Shaping a minibinder for the archaeal protein NCAV_0890

The starting design is a helical minibinder of 80 residues, and it has no dependable predicted placement on its target, the archaeal UPF0147 protein NCAV_0890. All structures and binding effects described here come from computation, and none is an experimental finding.

Target sequence: MVISLASRRQQEKQEKERENKEKILKAVSILMSVADNTMTPKQVRQSIKDIINNLKDEKIDAGVRAANAISMLDELTQSPNVPSHMRVTLWQVVSVLESIRT

Starting design: SIEAIFQKYGLFLQEYFEENIGTVTEEELNALFKEKMQEAIDEAIAQGVPPEEAERFLKRALGRMQRAQILDLDAAKAAQ

Folding the sequences together gives this model.
Amino acid sequence: MVISLASRRQQEKQEKERENKEKILKAVSILMSVADNTMTPKQVRQSIKDIINNLKDEKIDAGVRAANAISMLDELTQSPNVPSHMRVTLWQVVSVLESIRT
Amino acid sequence: SIEAIFQKYGLFLQEYFEENIGTVTEEELNALFKEKMQEAIDEAIAQGVPPEEAERFLKRALGRMQRAQILDLDAAKAAQ
């Protein structure tokens, strides 16, 4: 069976969108786990909630959401209020978001 | 998983930096990152991660950490 070029491109677009949604959900899941940690400082927890809200805003393109979240995470990881293990976890989230293809 | 490998090596590098920021040189820190980055990539490949994916992900993630630590190191030296 020969799949048309237009059908193949539609399948690739849908798969890319699905993969990006999975990556955003993974990033949100990790961030929620940090925000739920009772040892997370209050200011850090609020910043993480803001990043999660940005990532969940489906009115905005996934690539733009990822870029905005990465910027906010970079600022957060420079804060002296973030413990070492949390900083590494936040960089893990950045790495997941950087894999998003536009 | 590649994320678990990143977390293991990232935590080591971050804790090393925080314990040694007063004495480490930029050259030593860059050399440590080069060594640990290659170790992390090799470990990911050994666990079945495709080599291109392992290199892209771990070089990007650890490279971002490296740049952040070099900036912090430069700032710490300037404040002295």

Each variant is made from, and compared with, the best design so far, which we call the working design.

What happens if we change G to M at position 10 and A to L at position 61? The variant is a better predicted binder and becomes the working design. A definite placement now emerges: M10, in the binder's first helix, rests against target V88, W91 and Q92, while L61, in its third helix, meets target V94 and S95. The larger nonpolar side chains probably cover a hydrophobic patch that glycine and alanine could not, though we cannot divide the credit between them.

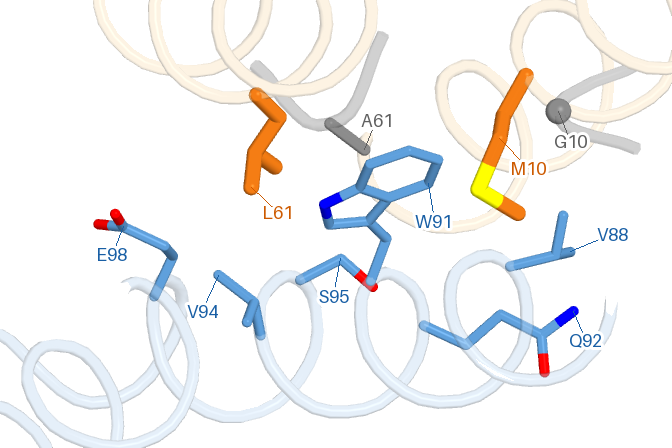
G to M at position 10 and A to L at position 61, with old side chains in gray, new ones in orange, and target V88, W91, Q92, V94, S95 and E98 in blue. Here and below, any dashes link polar atoms that lie close in one sampled model; the text counts only contacts that most of the models share.

What about E to K at position 3, Q to R at position 7 and F to Y at position 57? Together they give a far poorer predicted binder. In the first helix, E3 touched target S95 and hydrogen bonded to target S99, and Q7 grazed target Q92; in the third, F57 lay against target S95 and E98. The variant has no reliable placement. Added positive charge or the new hydroxyl could be responsible.

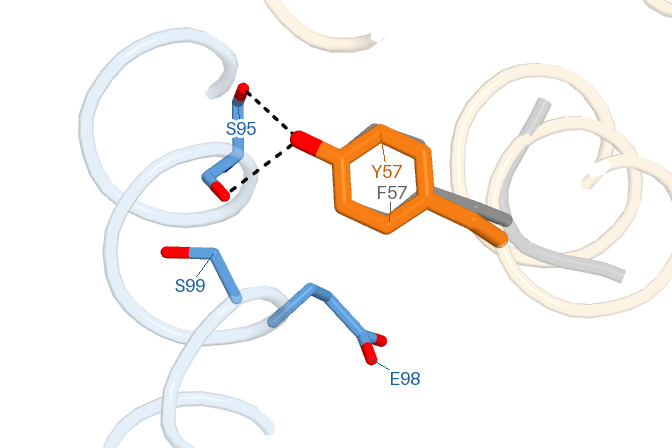
F to Y at position 57, with target S95, E98 and S99.

Does D to E at position 72 make a difference? Predicted binding stays about the same, so D72 remains. Either acid at this third-helix position forms a salt bridge with target R87, suggesting that the pairing tolerates an extra carbon. Elsewhere, binder Q14 loses its hydrogen bond to target S84.

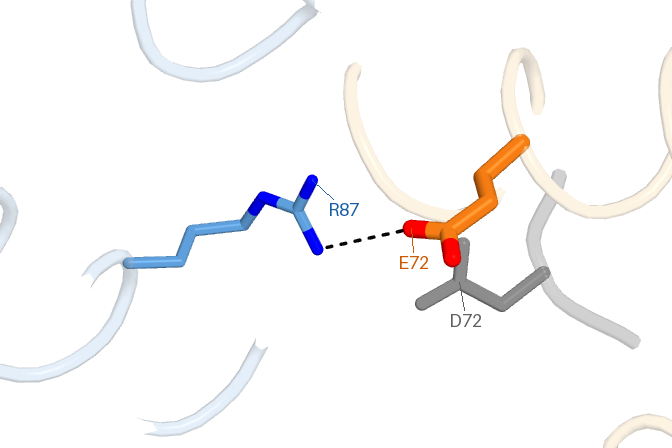
D to E at position 72, beside target R87.

How does the design take F to R at positions 6 and 57, with D to R at position 72? It becomes a much poorer predicted binder, with no clear way of docking. Binder F6, in the first helix, had covered target W91 and S95, and F57 had met target S95 and E98. Both rings give way to charged chains, while the acid facing target R87 becomes a like charge. Any of these could do harm.

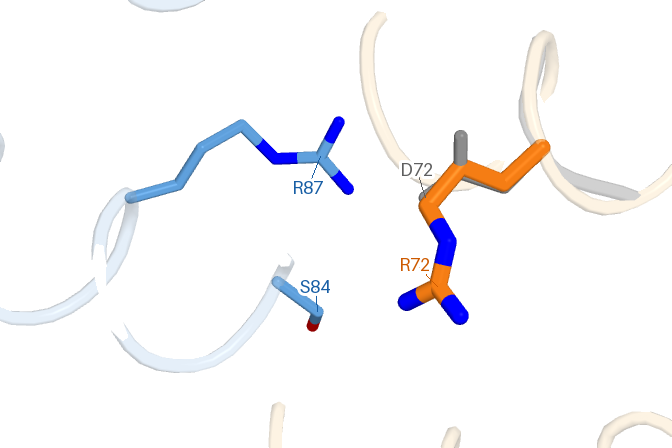
D to R at position 72, overlaid on the earlier design's pose, with target S84 and R87.

What does A to D at position 68 do? This substitution alone makes a far poorer predicted binder. The alanine, in the third helix, sat against target W91, and with aspartate the placement becomes uncertain. A likely reason is the cost of pulling a charged group out of water to lie against an aromatic ring.

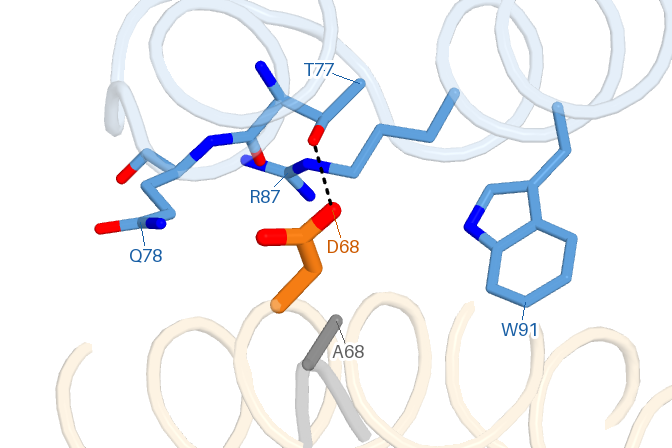
A to D at position 68, among target T77, Q78, R87 and W91.

And F to R at position 6 with M to R at position 10? The result is a much poorer predicted binder. These first-helix residues together covered target V88, W91, Q92 and S95, and no settled arrangement survives their replacement. Arginine can stack on tryptophan, but here two arginines seem unable to stand in for nonpolar packing.

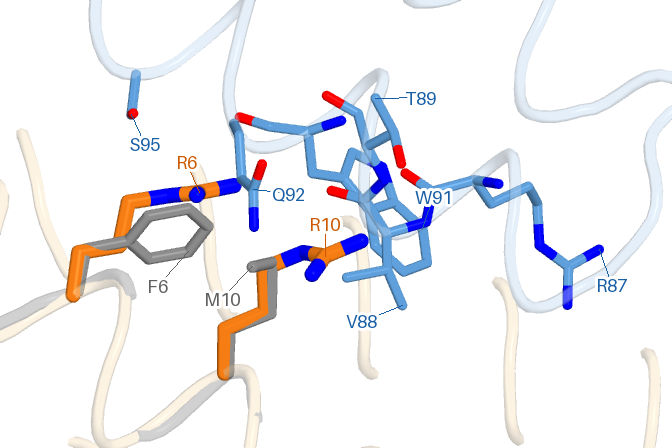
F to R at position 6 and M to R at position 10, overlaid on the earlier pose, near target V88, W91, Q92 and S95.

What follows from M to R at position 65 and D to A at position 72? We get a far poorer predicted binder that cannot be placed with confidence. In the third helix, M65 had leaned on target W91 and D72 had paired with target R87. Charge beside the tryptophan, removal of the salt bridge, or both may explain the decline.

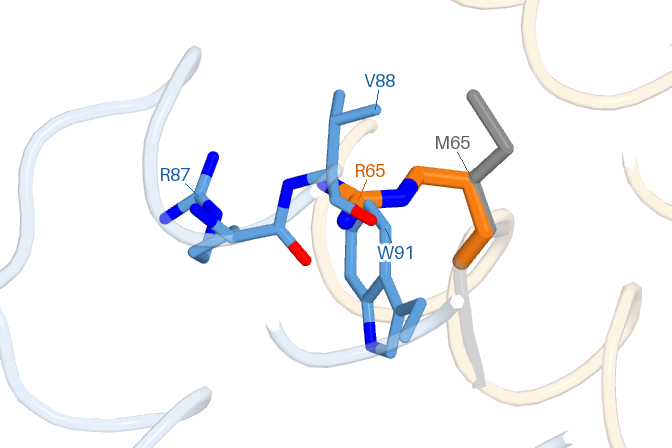
M to R at position 65, overlaid on the earlier pose, with target R87, V88 and W91.

Where do F to Y at position 6, L to Q at position 61 and A to L at position 68 lead? They lead to a much poorer predicted binder. Binder F6 and A68 both touched target W91, and L61 lay on target V94 and S95; their replacements have no trustworthy contacts to inspect. Two substitutions add polarity to this patch and the third adds bulk, so either a chemical mismatch or crowding is plausible.

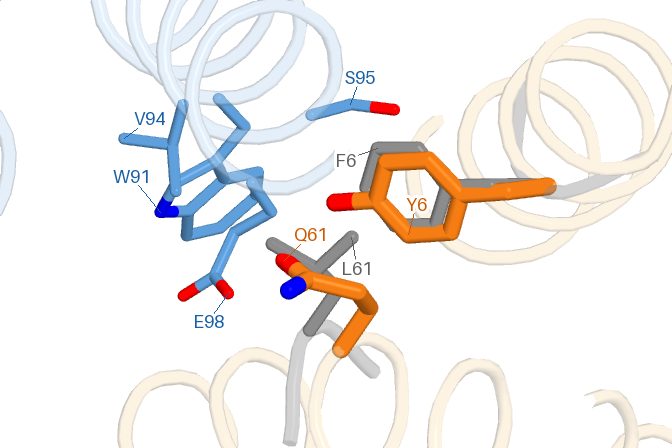
L to Q at position 61 and F to Y at position 6, with target W91, V94, S95 and E98.

How about R to Y at position 60 with A to G at position 68? This is a far poorer predicted binder, and its docking is unresolved. Binder R60, in the third helix, formed a salt bridge with target E98, though it also lay near the like charge of target R101. Tyrosine gives up the attraction along with any repulsion. Glycine removes the methyl group that met target W91 and may loosen the helix, so either substitution could be at fault.

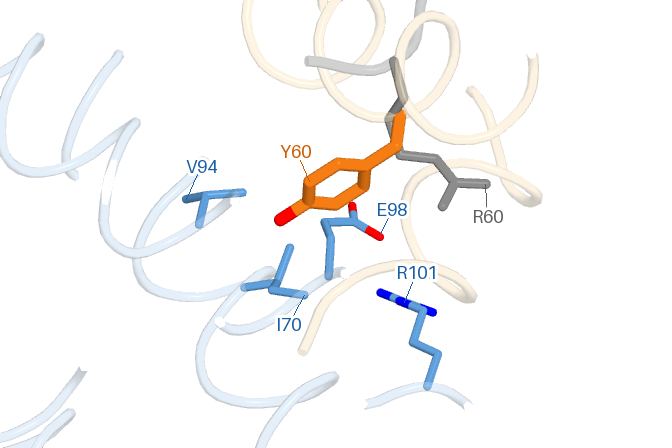
R to Y at position 60, overlaid on the earlier pose, with target I70, V94, E98 and R101.

What do we get from Q to N at position 7, L to F at position 62 and D to E at position 72? We get a better predicted binder, and all three substitutions enter the working design. Binder N7 brushes target Q92, as glutamine did, and also target S95. Position 62, in the third helix, has no lasting target contact before or after, and E72 keeps the salt bridge to target R87.

Elsewhere, binder R67 gains a salt bridge with target D74, L71 settles on target Q78 and F57 reaches target S99. Binder Q14 loses its hydrogen bond to target S84, and R64 leaves target D74. This suggests a small shift in how the helices sit. Since E72 alone changed little, N7, F62 or the combination probably matters.

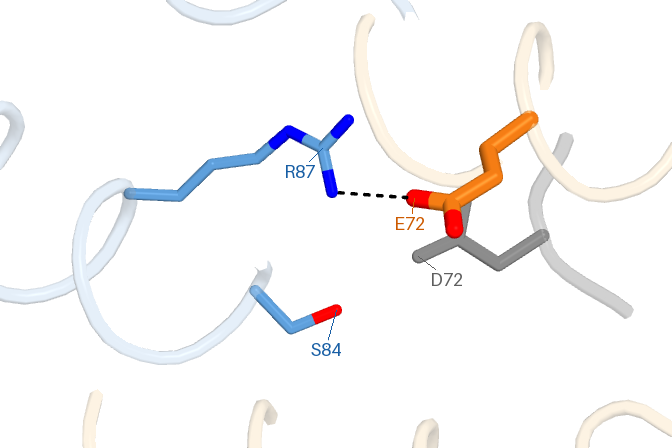
D to E at position 72, with target S84 and R87.

How does this working design respond to M to R at both positions 10 and 65? It turns into a far poorer predicted binder. The methionines met target W91 from different helices, with M10 also on target V88 and Q92, and the arginine variant finds no convincing placement. That fits the earlier arginine variants at these positions and suggests a need for nonpolar cover, although neither substitution has been tried alone.

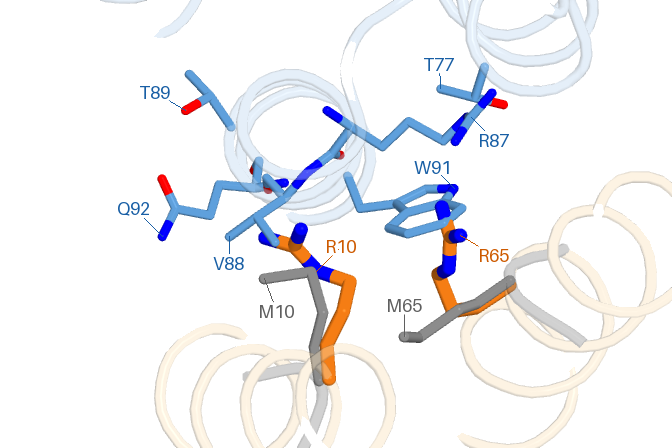
M to R at positions 10 and 65, overlaid on the earlier pose, around target R87, V88, W91 and Q92.

What is the effect of L to E at position 71? The variant is a much poorer predicted binder. Leucine, in the third helix, nestled against target Q78, whereas glutamate only skims it. Even a polar residue such as glutamine offers carbon surface for packing, and trading that contact for an unpaired charge is probably costly.

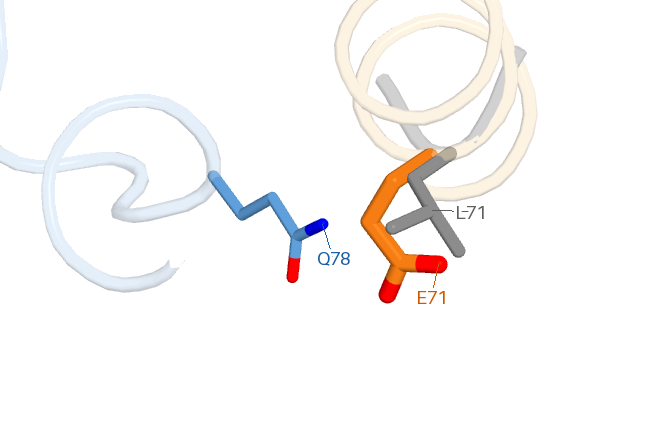
L to E at position 71, beside target Q78.

And Y to H at position 9? It makes neither a better nor a poorer predicted binder, and Y9 stays. Although the position adjoins binder M10 in the first helix, neither ring keeps contact with the target, which may be why so little changes.

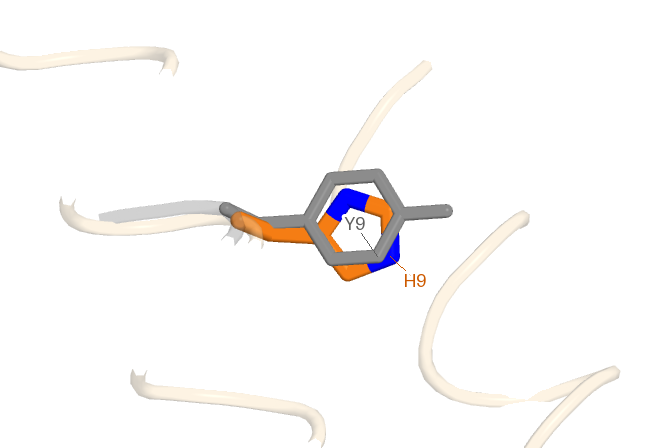
Y to H at position 9, with no target residue near enough to draw.

What comes of E to L at position 3 together with E to R at position 53? A far poorer predicted binder results. Binder E3 hydrogen bonded to target S99, which a leucine side chain cannot do, and L3 rests on target S95 instead. Position 53, in the third helix, makes no steady target contact either way. Binder F6 also slips off target W91. The lost contacts may matter, as may the move toward positive charge.

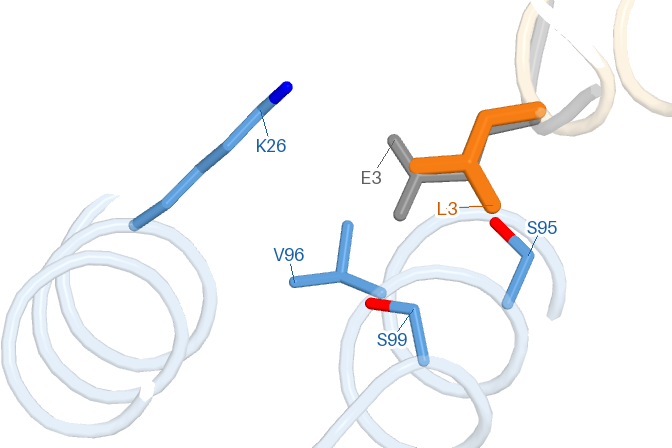
E to L at position 3, with target K26, S95, V96 and S99.

What if we change F to I at position 57? This gives a far better predicted binder, which becomes the working design. Phenylalanine pressed on target E98 and S99, while isoleucine only just reaches target E98. Binder E3 exchanges its hydrogen bond to target S99 for a salt bridge with target K26, and binder R64 now lies against target D74 and V94. Perhaps the smaller side chain lets its neighbours seat more favorably. The bulky tyrosine and arginine tried here fit that reading, but both came with other substitutions.

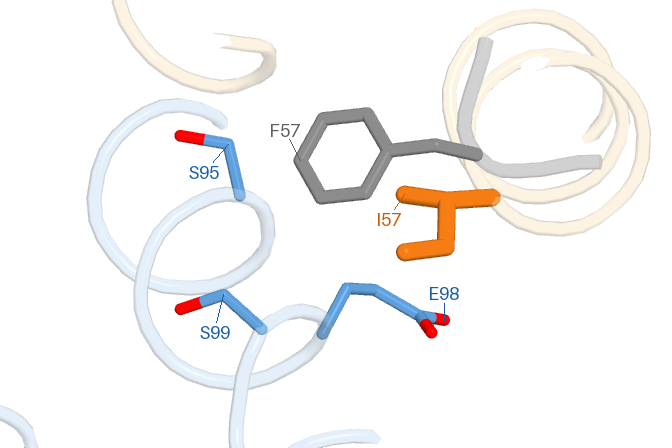
F to I at position 57, with target S95, E98 and S99.

Does V to I at position 24 change anything? The variant is about as good a predicted binder as the working design, which keeps V24. The position lies in a loop, and neither side chain holds a contact with the target.

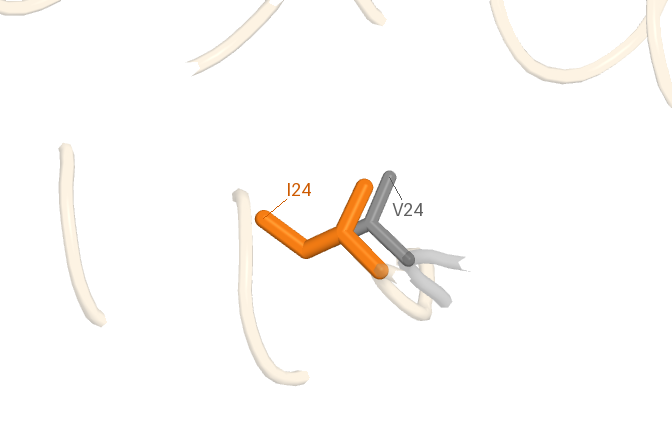
V to I at position 24, with no target residue close enough to show.

The best design overall therefore carries N7, M10, I57, L61, F62 and E72. It is a far better predicted binder than the start, with a confidently modelled interface.

Final design: SIEAIFNKYMLFLQEYFEENIGTVTEEELNALFKEKMQEAIDEAIAQGVPPEEAERILKRLFGRMQRAQILELDAAKAAQ

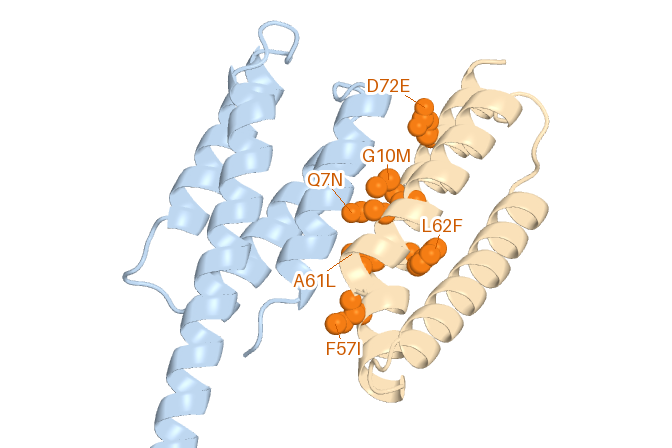
The whole final complex, with the target in pale blue, the binder in pale orange and side chains that differ from the start as orange spheres.

So what does this target want from a binder? The predictions favor a nonpolar centre built from two helices, with binder F6, M10, L61 and M65 covering target W91 and the nearby V88, V94 and S95. Around it they favor complementary charges: binder E3 with target K26, binder R60 and R64 with target E98, binder R67 with target D74, and an acid at position 72 with target R87. Binder L71 adds packing against target Q78, Q14 meets target V88, and E18 hydrogen bonds to target S84.

The predictions also favor isoleucine over phenylalanine at position 57, despite its lighter contact, and keeping alanine at position 68. The clearest things to avoid are aspartate at 68 and glutamate at 71, each tested alone. Combined substitutions also argue against putting arginine or other polar groups in the nonpolar centre, and against removing the charged partners around it.